Interviewer: The target is a DUF1922 domain-containing protein from Thermoprotei: MYLIIACPRCGNYSVVRDTAKTHQCPYCGYVMRIEEASIIARAKNGKEARELILKLKTPRELRKRP

The starting antibody Fv, numbered sequentially along its heavy (H:) and light (L:) chains, is: VH: QVQLQESGAGLVKPSETLSLTCGVAGGSLGGYEWSWIRQPPGKGLEWIGEINYAGSTSYNPSLKSRVTISVDTSKSQFSLKLSSVTAADTAVYYCARAGLLGSTDGVIQYWGQGTLVTVSS VL: DIQMTQSPSILSASVGDRVTITCRASQSIGKELAWYQQKPGKAPTLVIYDASTLQSGVPSRFSGTESGTEFTLTISSLQPDDFATYYCQQYSGSTLTFGQGTKLEIK

Designer: All structures and binding changes here are computed predictions, not measurements.

Interviewer: H:Asp105, in CDR-H3, forms salt bridges with target Lys55, Arg60 and Arg63. If H:D105P were the only difference, would predicted binding remain the same?

Designer: No, it would fall sharply, and no reliable pose emerges. Proline removes the charge pairing with that basic cluster and may also distort the loop.

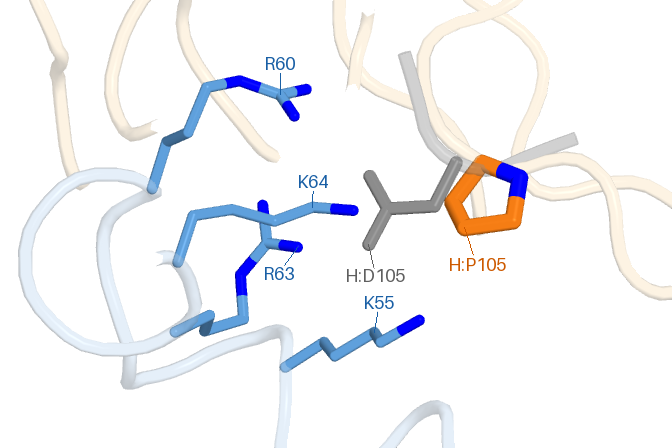
H:D105P near target Lys55, Arg60 and Arg63, with the old side chain gray, the new orange and the target blue. In every panel, a dashed line is a polar contact in that particular model; the discussion ignores those that don't recur across predictions.

Interviewer: Next come H:Y53K, H:D105Y and L:S94N. Besides the aspartate's bridges, H:Tyr53 touches target Ile40, and L:Ser94 meets Glu61 and Arg65. Does modelled binding rise?

Designer: No, it drops steeply, with no dependable placement. Losing the aspartate is a plausible cause, though these replacements aren't separated.

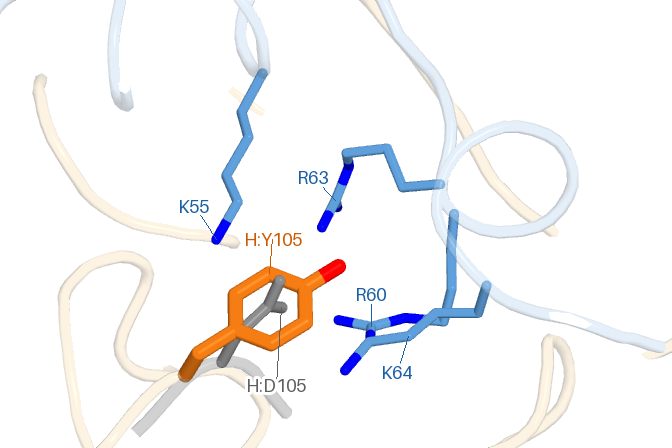
H:D105Y near target Lys55, Arg60, Arg63 and Lys64.

Interviewer: H:Gly31 grazes target Ala41 and Leu52, H:Glu33 pairs with Arg63, and L:Leu96 rests against Arg60. After H:G31M, H:E33Y and L:L96F, does predicted binding go down?

Designer: Yes, far down, leaving the pose uncertain. A lost salt bridge and added bulk could both contribute.

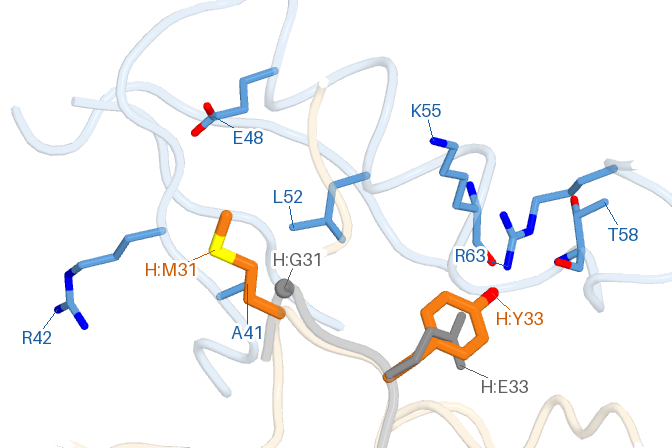
H:E33Y and H:G31M with target Ala41, Leu52, Lys55 and Arg63.

Interviewer: L:Gly93, in CDR-L3, only brushes target Arg60, Lys64 and Arg65. Suppose L:G93R were present. Would this be a poorer binder?

Designer: No, a much better one in prediction, and it becomes the working design. Arginine lies against target Arg65 and Pro66. That packing apparently outweighs the repulsion from Arg65.

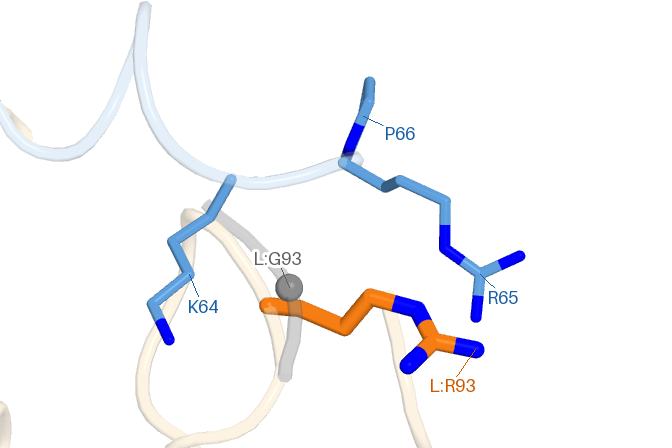
L:G93R beside target Lys64, Arg65 and Pro66.

Interviewer: The backbone of H:Gly102 hydrogen-bonds to target Glu51. With H:G102P as the only difference, would binding hold steady?

Designer: No, it is predicted to decrease greatly. Proline touches target Glu51 but lacks the amide hydrogen for that bond, which probably explains the loss.

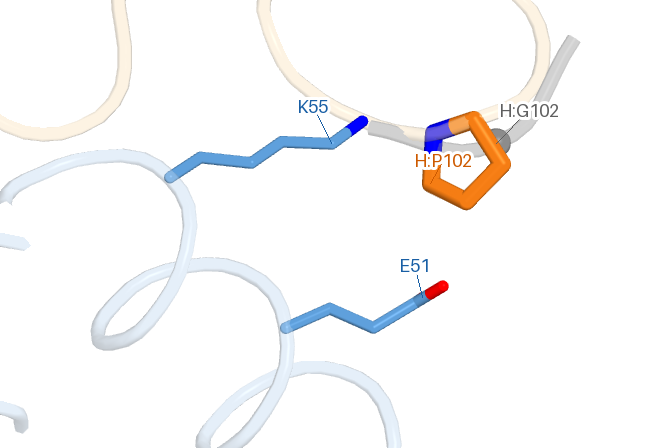
H:G102P beside target Glu51 and Lys55.

Interviewer: H:Ser58, in CDR-H2, hydrogen-bonds to the target backbone at Arg60 and Glu61. Does computed binding rise after H:S58L?

Designer: No, it falls a long way. Leucine touches both residues but cannot make those bonds, and H:Asn52 loses its hold on target Lys55 and Leu56. A small polar group seems to fit better.

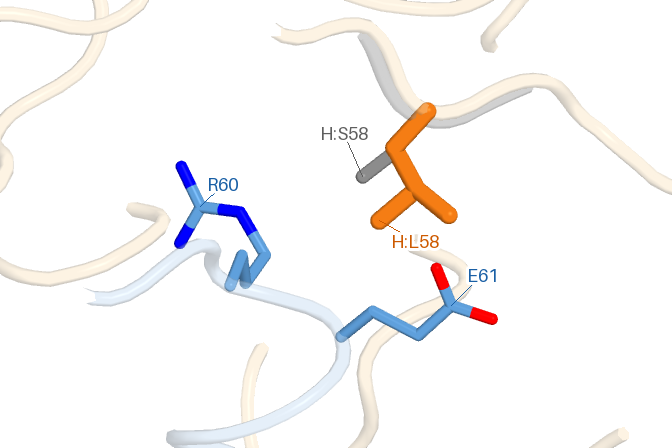
H:S58L with target Arg60 and Glu61.

Interviewer: L:Gln27, in CDR-L1, has no lasting target contact. Does L:Q27R lower predicted binding?

Designer: No, it stays level, and the replacement isn't kept. Arginine merely skims target Pro66, probably too lightly to matter.

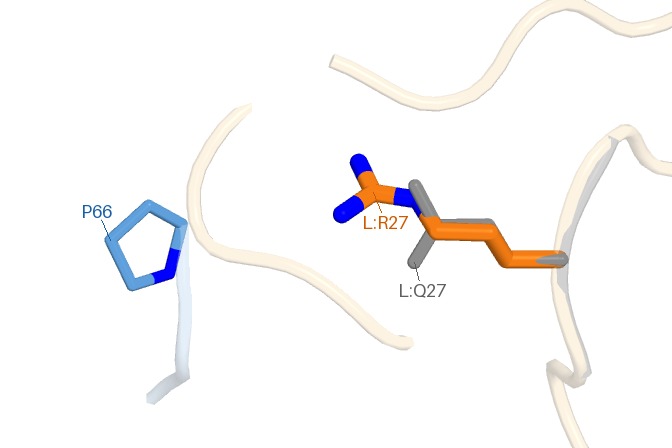
L:Q27R near target Pro66.

Interviewer: H:Gly30 grazes target Ile40 and Ala41, and H:Tyr53 leans on Ile40. Suppose H:G30S and H:Y53F came with L:Q27R. Would the design bind more poorly?

Designer: Yes, by prediction. Serine meets target Ala41, phenylalanine stays on Ile40, and arginine finds no stable partner. H:Ala54 loses target Tyr13, which may contribute.

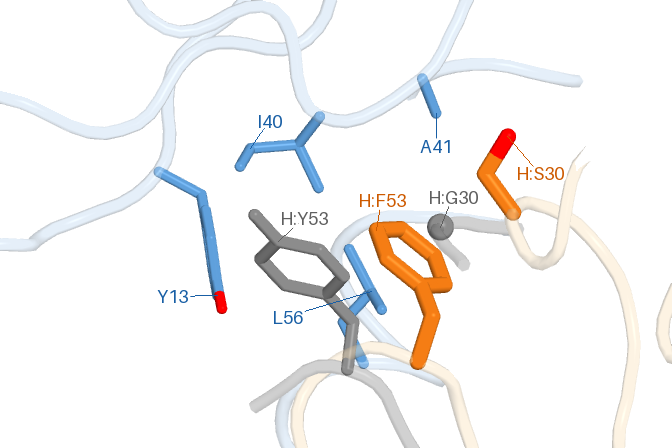
H:Y53F and H:G30S with target Tyr13, Ile40 and Ala41.

Interviewer: H:Gly99, in CDR-H3, makes no consistent contact. If H:G99N were the only change, would modelled binding remain the same?

Designer: Yes, about the same, so the working design stands. Asparagine brushes target Arg60, H:Tyr53 moves from target Ile40 to Gly11, and H:Gly31 bonds to target Tyr13. Gains and losses seem to cancel.

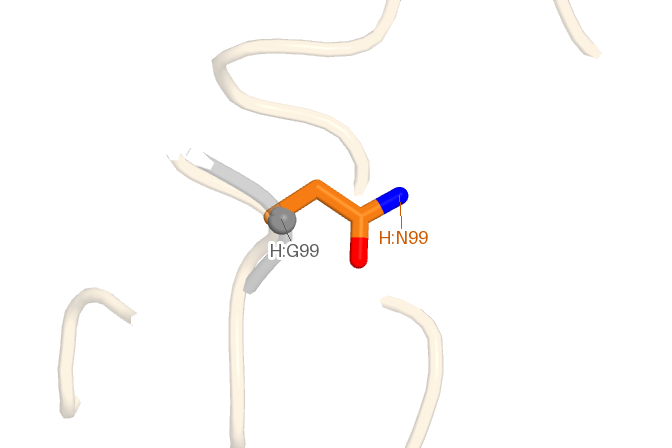
H:G99N, with no target residue close enough to draw.

Interviewer: H:Asp105 still bridges target Lys55, Arg60 and Arg63. Does predicted binding rise with H:D105T?

Designer: No, it falls. Threonine hydrogen-bonds to target Arg63, but a neutral hydroxyl apparently cannot stand in for the charge.

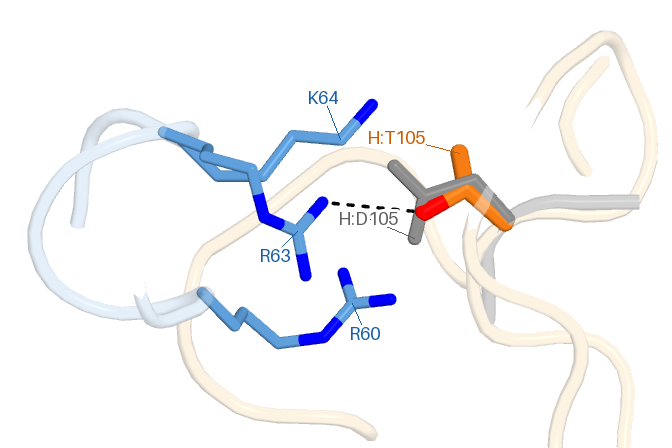
H:D105T with target Arg60, Arg63 and Lys64.

Interviewer: H:Gly30 and H:Tyr53 still sit by target Ile40, and H:Gly99 has no partner. After H:G30S, H:Y53F and H:G99N together, does binding go down?

Designer: No, it is predicted to go far up, and all three enter the working design. H:Ser30 bonds to the backbone of target Gly11 and touches Tyr13, while H:Phe53 lies against target Gly11 and Asn12. H:Asn99 has no steady contact. It changed little alone, and the other two did worse alongside L:Q27R, so the benefit seems cooperative, perhaps through repositioned loops.

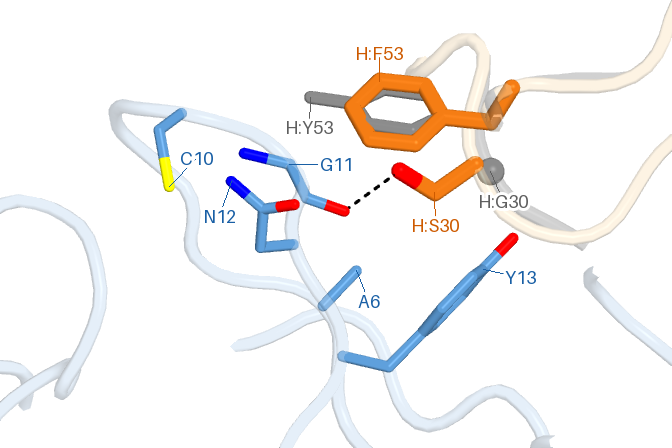
H:Y53F and H:G30S with target Gly11, Asn12 and Tyr13.

Interviewer: L:Gly30, in CDR-L1, has no regular target partner. Suppose L:G30S were present. Would binding be poorer?

Designer: No, about as good in the model, and glycine stays. Serine doesn't engage the target either, which likely explains it.

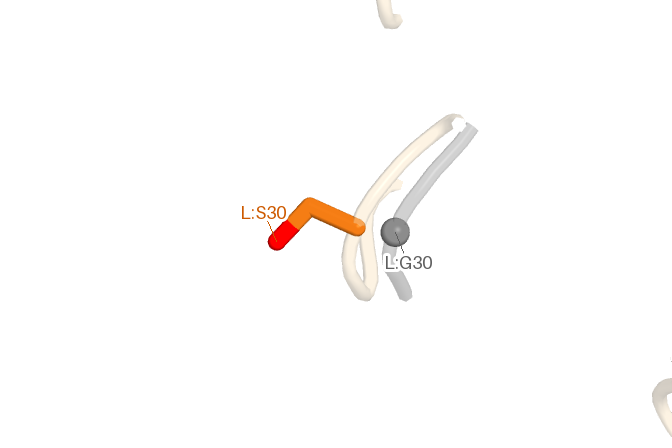
L:G30S, with no target residue near enough to show.

Interviewer: H:Ser58 holds the target backbone, H:Asp105 now bridges target Arg60 and Arg63, and L:Ser28 grazes Arg65. With H:S58R, H:D105Y and L:S28L, would predicted binding be unchanged?

Designer: No, it would decrease sharply, without a trustworthy pose. Removing an acid and adding a base near target Arg60 looks unfavorable, though no single replacement can be blamed.

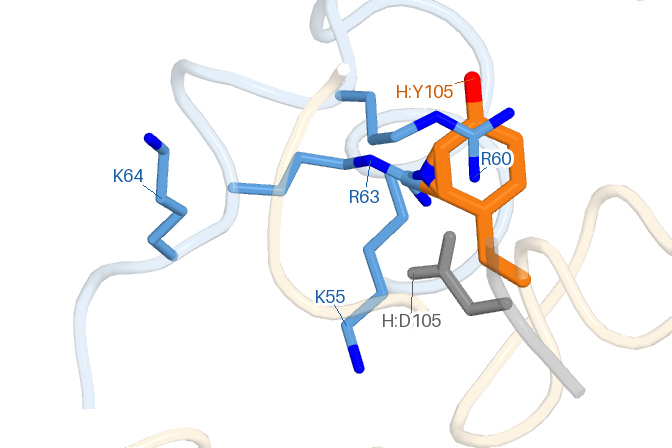
H:D105Y with target Lys55, Arg60, Arg63 and Lys64.

Interviewer: H:Ser30 meets target Gly11 and Tyr13, H:Glu33 pairs with Arg63, and H:Leu100 touches Leu56. Does computed binding rise after H:S30N, H:E33W and H:L100W?

Designer: No, it falls heavily. H:Asn30 bonds to the backbone of target Cys7, H:Trp33 meets target Thr58 and Pro59, and H:Trp100 covers a patch including target Ile40 and Leu52. Yet the salt bridges from H:Glu33 and H:Glu50 are gone, and extra packing apparently cannot compensate.

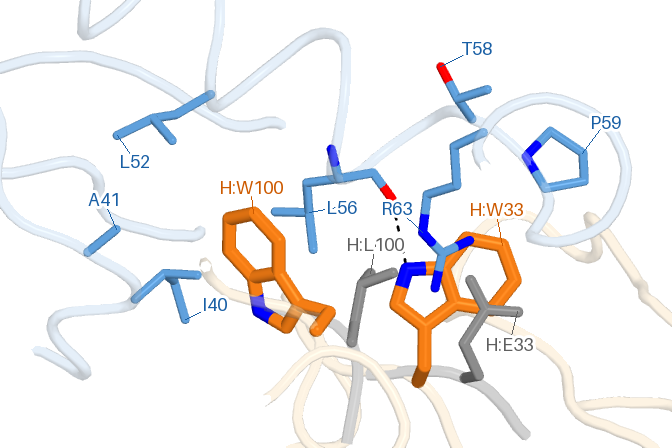
H:L100W and H:E33W with target Ile40, Leu52, Thr58, Pro59 and Arg63.

Interviewer: H:Phe53 rests on target Gly11 and Asn12, and L:Ser92 skims Lys64. L:Ser94 touches target Arg60, Glu61 and Lys64 and shares a backbone hydrogen bond with Arg65. Do H:F53V, L:S92N and L:S94G lower predicted binding?

Designer: Yes, greatly. Valine touches target Gly11 and Tyr13, but the new light-chain residues make only glancing contacts. The backbone bond to target Arg65 disappears, perhaps because glycine loosens CDR-L3, and H:Ser30 loses its contacts too.

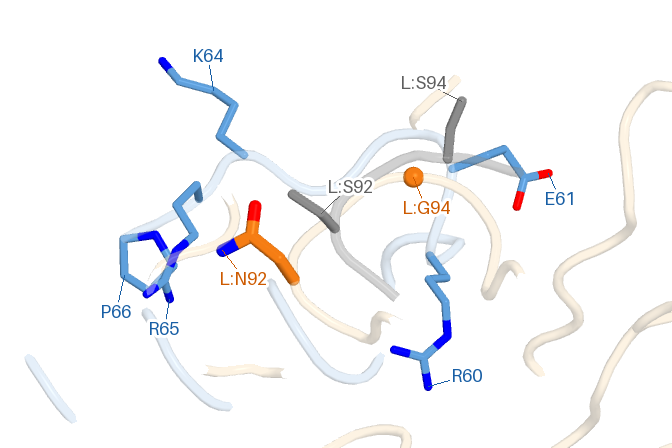
L:S94G and L:S92N with target Arg60, Glu61, Lys64 and Arg65.

Interviewer: H:Asp105 bridges target Arg60 and Arg63, L:Arg93 lies along Arg65 and Pro66, and L:Leu96 touches Arg60. Suppose H:D105Y, L:R93Q and L:L96Y were present. Would this be a poorer binder?

Designer: Yes, far poorer in prediction, with no settled pose. Lost charge pairing and crowding around target Arg60 are plausible reasons.

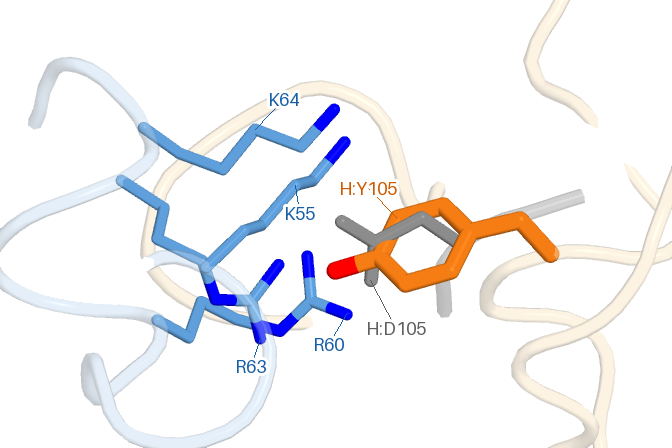
H:D105Y beside target Lys55, Arg60, Arg63 and Lys64.

Interviewer: Which design comes out best overall?

Designer: The one carrying L:G93R, H:G30S, H:Y53F and H:G99N, predicted to bind far better than the start: VH: QVQLQESGAGLVKPSETLSLTCGVAGGSLSGYEWSWIRQPPGKGLEWIGEINFAGSTSYNPSLKSRVTISVDTSKSQFSLKLSSVTAADTAVYYCARANLLGSTDGVIQYWGQGTLVTVSS VL: DIQMTQSPSILSASVGDRVTITCRASQSIGKELAWYQQKPGKAPTLVIYDASTLQSGVPSRFSGTESGTEFTLTISSLQPDDFATYYCQQYSRSTLTFGQGTKLEIK

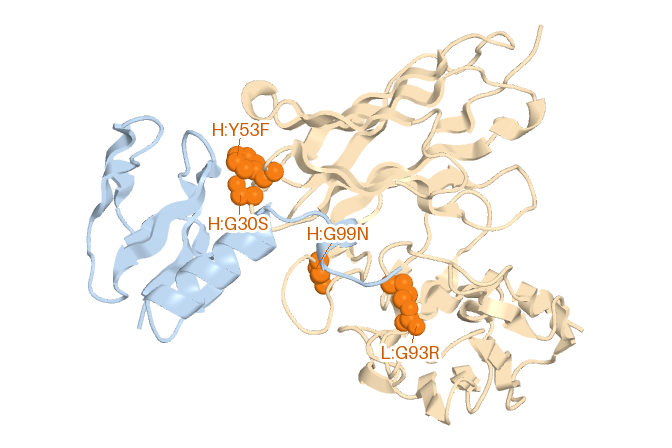
The final complex, target pale blue and binder pale orange, with side chains that differ from the start as orange spheres.

Interviewer: What does this target want from a binder?

Designer: The predictions favor acids facing target Arg60 and Arg63, supplied by H:Glu33, H:Glu50 and H:Asp105, with the most direct evidence for the aspartate. They favor small residues that hydrogen-bond, H:Ser58 through its hydroxyl and probably L:Ser94 through its backbone, and the long side chain of L:Arg93 against target Arg65 and Pro66. H:Ser30 and H:Phe53 suit the target's Gly11 to Tyr13 stretch when accompanied by H:Asn99.

They disfavor proline at H:102 or H:105, leucine at H:58, and designs that trade salt bridges for bulky aromatic rings.